The binder, a nanobody, covered a largely helical surface of 50S ribosomal protein L29. Tyrosines, leucines and a tryptophan lay there among charged side chains, and the site continued onto a loop and a short strand near the C terminus. Nothing was measured in the laboratory: the structures were predicted, and every effect was judged by computation.

Target sequence: MQSPYEERAGELLKEKKKELRSLKKEILTEKGFFGKRRLEKKIKEATEDIEYLKNDIYRYRRGVAWNKQMELKRITK

Starting binder sequence: QLQLVESGGGLVQAGGSMRLSCAASRNVRLSLAGWHRQAPGKQRELVAKIAVELPDYADSVKGRFTISRDNTKNTVYLQMNSLKVEDTAVYYCAAEDSSTGDGYWGQGTQVTVSS

Folding the sequences together gives this model.
Amino acid sequence: MQSPYEERAGELLKEKKKELRSLKKEILTEKGFFGKRRLEKKIKEATEDIEYLKNDIYRYRRGVAWNKQMELKRITK
Amino acid sequence: QLQLVESGGGLVQAGGSMRLSCAASRNVRLSLAGWHRQAPGKQRELVAKIAVELPDYADSVKGRFTISRDNTKNTVYLQMNSLKVEDTAVYYCAAEDSSTGDGYWGQGTQVTVSS
């Protein structure tokens, strides 16, 4: 049985994948260069969200807590 | 040269509320962000995180704290209600840059809850 977090993350992942497909179809017919740049940004953002959600679900299933991972990524300026 | 800028800390009476903000110094997305806190003599602990739109909380703050994101401002918020003296700590914003995978920490903001 998946945790409530995994279920919500899986649902969001499906929604983001649908959004990305729609954006990729829309950009094919966009004629304006500013409109294309806006769509390119949205595609990039949706792609990043999908990749992060996949990684977060993967780490969650393996029991790797984000707090521990962020401690390892600590950067002192 | 990404910096996370925390704001909103200060002194508040027990039972009160406070809202913390964390904004990137340049226009980047905070796809994974969260708040940690460290009380004197204690280890830094996770308080809340938000992955894209999905919040998750430490048990000690569930029902009292709410993490949220304003996608238009690249800003993450922590609304803290029903504050207790034991919530007194330096609160640190943390975030992961979606494009590089690099993690960043803010400099921290003091939250002091007095009885």

Numbering is sequential along each chain and follows no antibody scheme. Residues belong to the binder unless assigned to the target. Each step was made on the template, the best design up to that point, and only improvements were carried forward.

## Step 1: S31→G and A51→K

Here S31→G in CDR1 and A51→K in CDR2 together lowered predicted binding. S31 had grazed target D49, and A51 had rested on target D56. The variant could not be placed reliably, so its contacts offered no explanation.

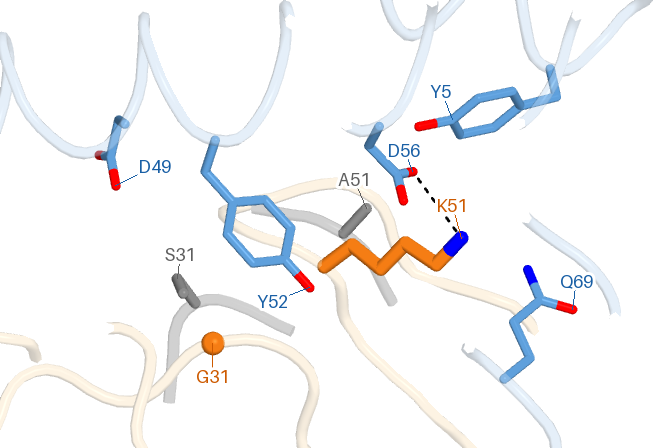
S31→G and A51→K, with old side chains gray, new ones orange, and target residues, including D49, Y52 and D56, blue. Throughout, dashed lines are the polar contacts of just the one model drawn; only those that persist from model to model count as bonds in the text.

## Step 2: E96→D

Versus the template, the E96→D variant was predicted to be about as good a binder. The shorter CDR3 side chain gave up a salt bridge to target K73 but met target Y52 and hydrogen-bonded to target W66, apparently an even trade.

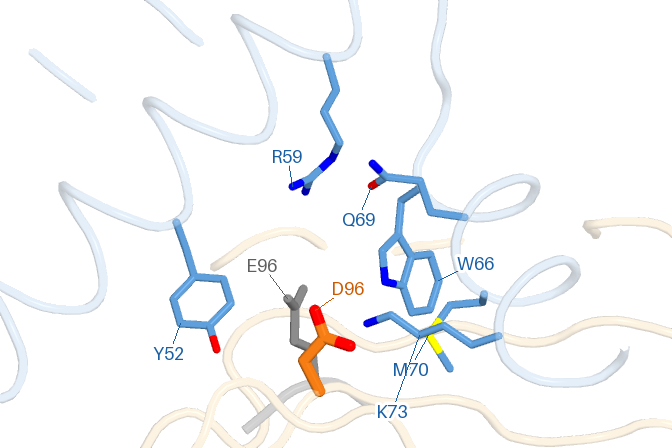
E96→D with target Y52, W66 and K73.

## Step 3: A51→K

Adding A51→K alone made essentially no difference to modelled binding. Lysine formed a salt bridge with target D56 and reached target Y52, but the binder shifted and R29 lost its pairing with target E48. This implicated S31→G, or the combination, in the decline at step 1.

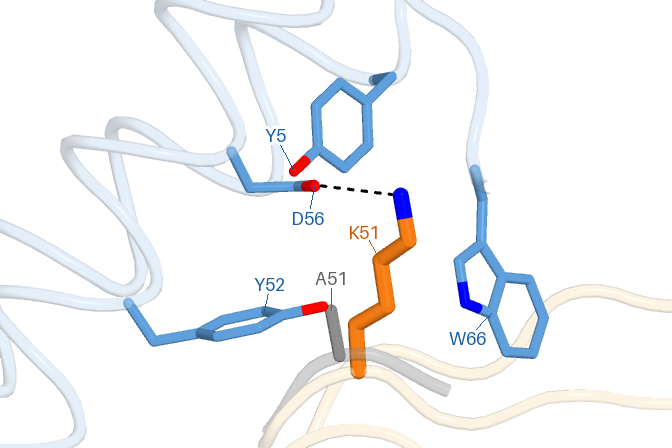
A51→K with target Y52 and D56.

## Step 4: V52→N and S99→N

All told, the variant with V52→N and S99→N was expected to bind more weakly, and its position was uncertain. V52 in CDR2 had nestled against target L12, D49 and L53, whereas S99 in CDR3 had no lasting partner. A polar amide beside two leucines was the likelier cause, although it was not tested alone.

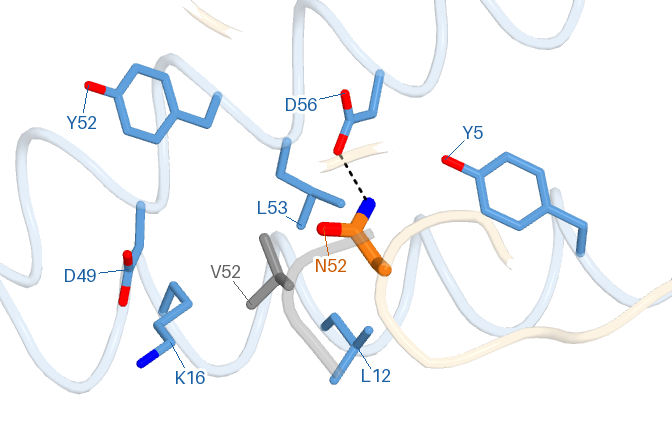
V52→N with target L12, D49 and L53.

## Step 5: G103→E

Here G103→E raised predicted binding. The CDR3 glycine had only brushed target M70 and K73, whereas glutamate formed a salt bridge with target R74. The binder shifted, giving L46, D56 and A58 new contacts with target W66, although E96 lost its bridge to target K73. Both charge pairing and repositioning may have helped. This variant became the template.

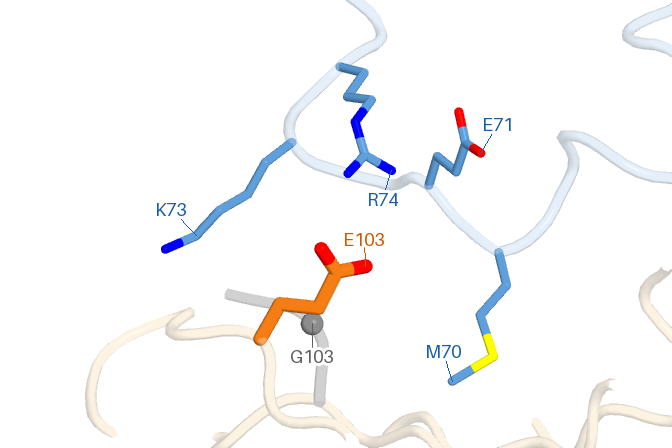
G103→E with target M70, K73 and R74.

## Step 6: L32→E

Versus the template, the L32→E variant was modelled as a comparable binder. Glutamate kept this CDR1 position against target Y52 and M70 and added a hydrogen bond to the tyrosine. Repulsion from nearby target D56, along with contacts lost elsewhere, may have cancelled the benefit.

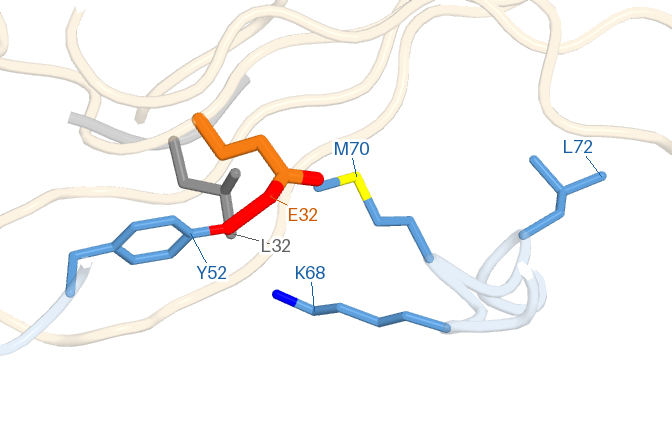
L32→E with target Y52 and M70.

## Step 7: S98→F

Adding S98→F was expected to make binding weaker. Like serine, the CDR3 phenylalanine lay against target E48 and Y52, but E96 and the D97 backbone lost their hold on that tyrosine. The bulky ring may have displaced its neighbours.

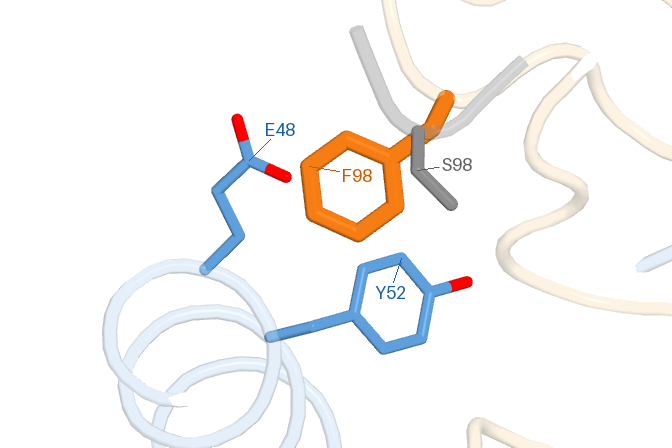
S98→F with target E48 and Y52.

## Step 8: E53→R and E96→L

All told, the variant with E53→R and E96→L was predicted to bind far more weakly. E53 in CDR2 had paired with target K16, and E96 had leaned on target Y52. Arginine could repel that lysine, but no dependable arrangement emerged and neither substitution was isolated.

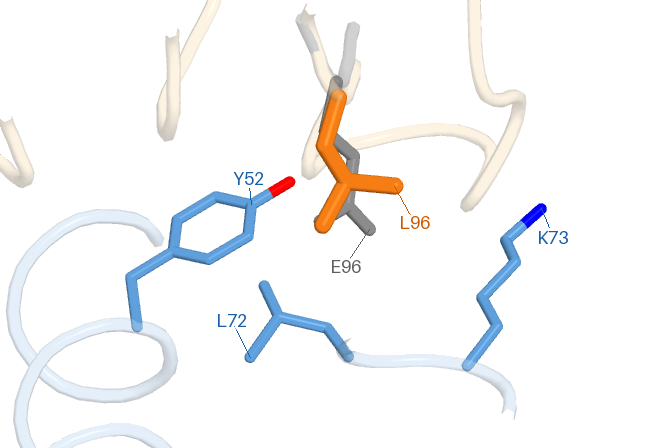
E96→L, laid onto the template's pose, with target Y52, L72 and K73.

## Step 9: L32→V and A33→I

Here L32→V with A33→I sharply lowered computed binding and left the binder's placement unresolved. L32 had contacted target Y52 and M70, while A33 had scarcely reached the methionine. Two adjacent β-branched residues may have fitted CDR1 poorly, though their separate effects remained unknown.

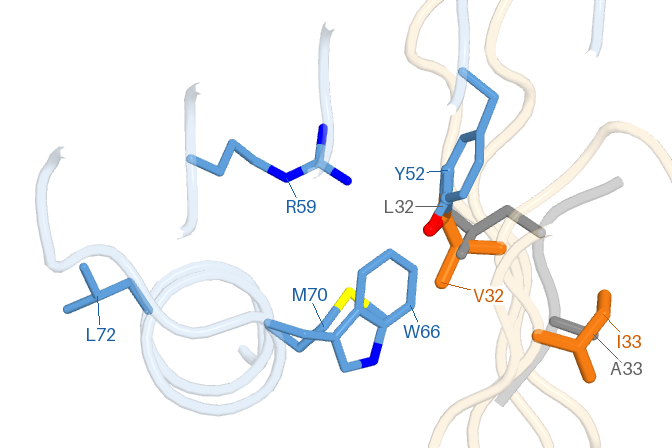
L32→V and A33→I with target Y52 and M70.

## Step 10: L32→K and E103→G

Versus the template, the variant with L32→K and E103→G was predicted to bind about equally well. Glycine gave up the bridge to target R74. As the binder moved, K32 stayed on target Y52 and replaced K49 as the salt-bridge partner of target D56, while approaching the like-charged target R59. Gains and losses seemingly balanced.

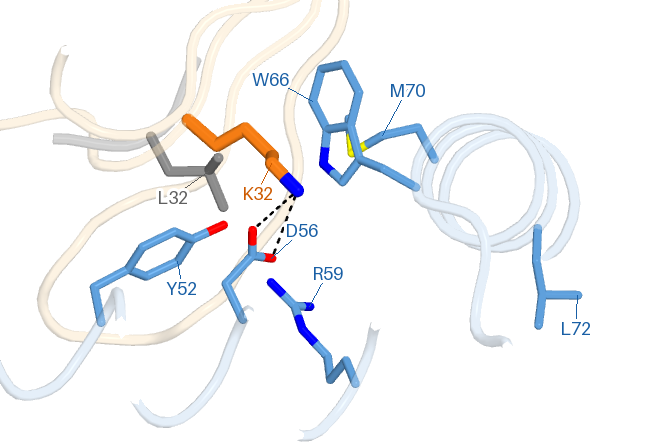
L32→K with target Y52, D56 and R59.

## Step 11: A51→L

Adding A51→L made modelled binding much tighter. In this template, alanine had hardly reached target Y5, L53 and D56, whereas leucine settled against target Y52, L53 and D56. It probably filled a gap with nonpolar surface, without the cost of burying a charge that lysine may have paid in step 3. S31 also gained a hydrogen bond to target D49, although E53 lost its bridge to target K16. This variant, retaining E103, became the template.

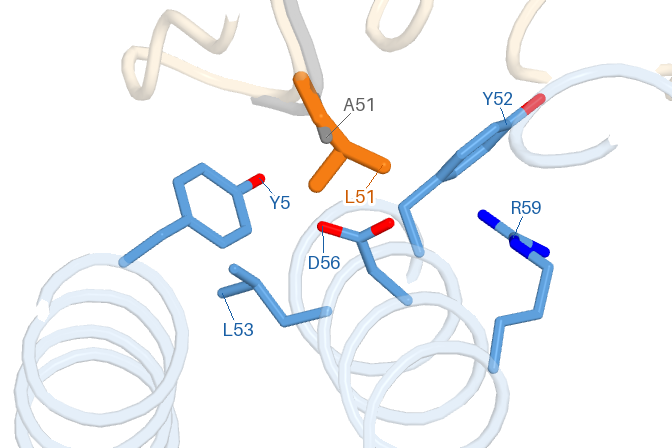
A51→L with target Y52, L53 and D56.

## Step 12: S31→P

All told, the S31→P variant was expected to bind more weakly. Proline still touched target Y52 but had no hydroxyl to offer target D49. The binder shifted, and R29 lost its bridge to target E45. Either the missing hydrogen bond or a stiffer backbone could have been responsible.

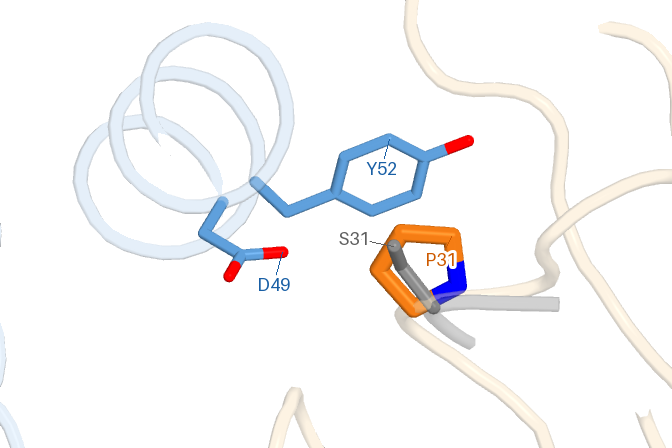
S31→P with target D49 and Y52.

## Step 13: L32→F

Here L32→F greatly lowered predicted binding. Phenylalanine kept leucine's partners, target Y52 and M70, while L46 left that methionine and K49 rearranged its contacts. Crowding by the ring was plausible, but the contacts did not explain so large a drop.

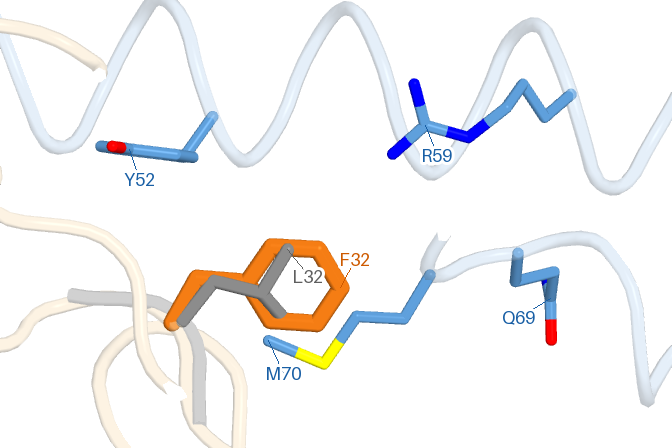
L32→F with target Y52 and M70.

## Step 14: S98→G

Versus the template, the S98→G variant was modelled as a much weaker binder. The residue's backbone hydrogen bond switched from target R74 to target Y52, and the binder moved, taking L32 and H36 off target M70. Glycine's flexibility may have let CDR3 adopt a less suitable shape.

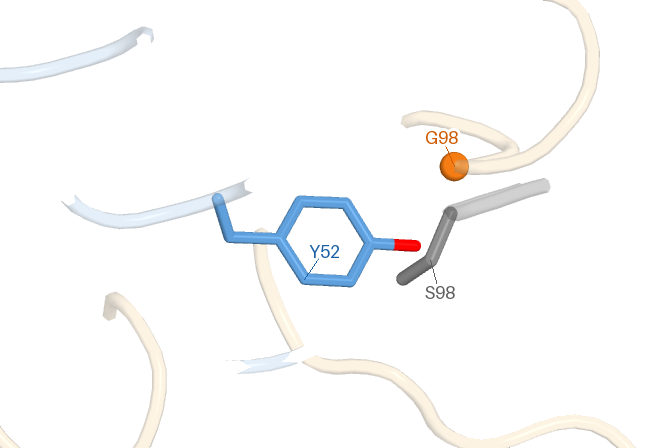
S98→G with target Y52, the old binder laid onto the new pose.

## Step 15: D56→I

Adding D56→I to the binder was expected to make binding far weaker. This CDR2 aspartate had touched target Y5 and W66 and hydrogen-bonded to target Y60. Isoleucine kept only target Y5, and the binder shifted, suggesting that a branched nonpolar group fitted poorly here.

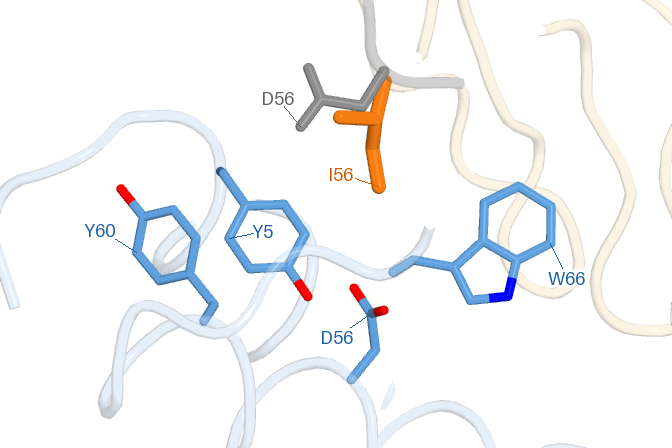
Binder D56→I with target Y5, Y60 and W66.

## Step 16: S31→P and D56→S

All told, the variant with S31→P and D56→S was predicted to bind more weakly. The hydrogen bonds from these positions to target D49 and Y60 disappeared, although S56 stayed against target Y5 and W66. The decline resembled that of S31→P alone, hinting that position 56 tolerated serine better than isoleucine.

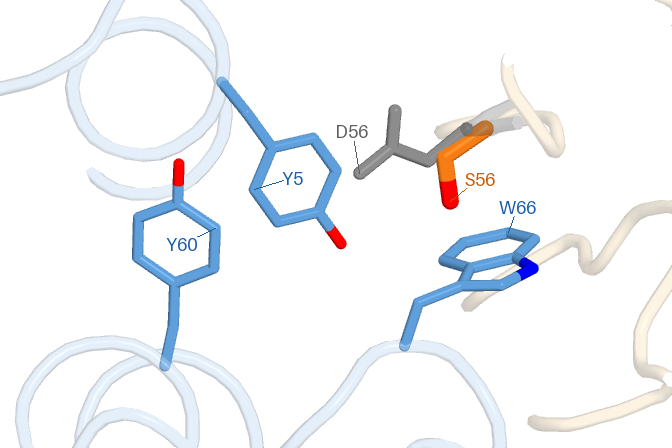
Binder D56→S with target Y5, Y60 and W66.

## Step 17: Y57→T and E103→G

Here Y57→T with E103→G raised computed binding. Position 57 in CDR2 only skimmed target W66 before and after. E103 no longer had a stable partner in this template, whereas G103 formed a backbone-to-backbone hydrogen bond with target R74, and D102 paired with that arginine's charge. This rearrangement could explain the gain, but neither substitution was isolated. Both were carried forward.

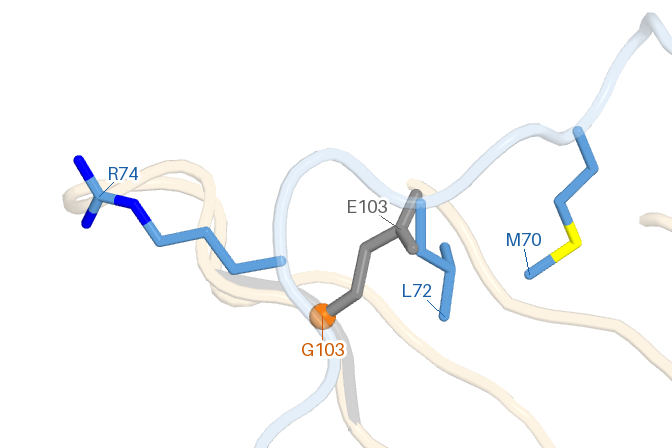
E103→G with target M70, L72 and R74.

## The resulting design

The best design overall came from step 17 and was predicted to bind far better than the start. It differed by A51→L and Y57→T, position 103 having returned to glycine.

Final binder sequence: QLQLVESGGGLVQAGGSMRLSCAASRNVRLSLAGWHRQAPGKQRELVAKILVELPDTADSVKGRFTISRDNTKNTVYLQMNSLKVEDTAVYYCAAEDSSTGDGYWGQGTQVTVSS

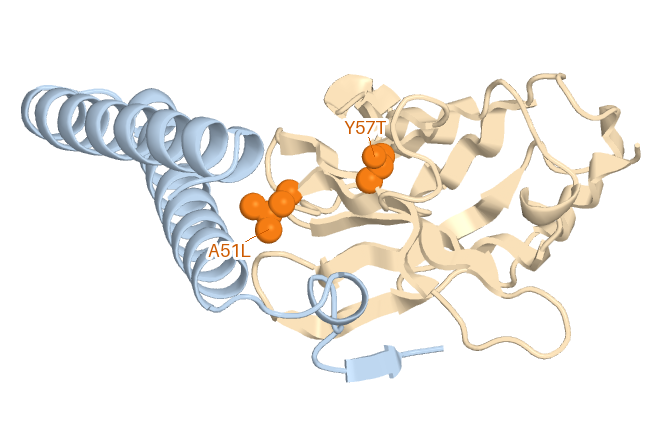
The final complex, with the target pale blue, the binder pale orange and side chains differing from the start as orange spheres.

The predictions favored a nonpolar CDR2 centre, with L51 against target Y52, L53 and D56, and V52 and L54 around target L12. Polar residues bordered it: R29 paired with target E45, E48 and D49, S31 hydrogen-bonded to target D49, K49 paired with target D56, and binder D56 hydrogen-bonded to target Y60. L32 and the framework residues H36 and L46 covered target M70, while a CDR3 acid, at 102 or 103 depending on context, met target R74.

Position 32 accepted leucine or a flexible charged residue, but not phenylalanine. The predictions also disfavored proline at 31, isoleucine at 56, and phenylalanine or glycine in place of S98. Less certainly, because they were tested only in pairs, they argued against glycine at 31, asparagine at 52, and the substitutions of steps 8 and 9.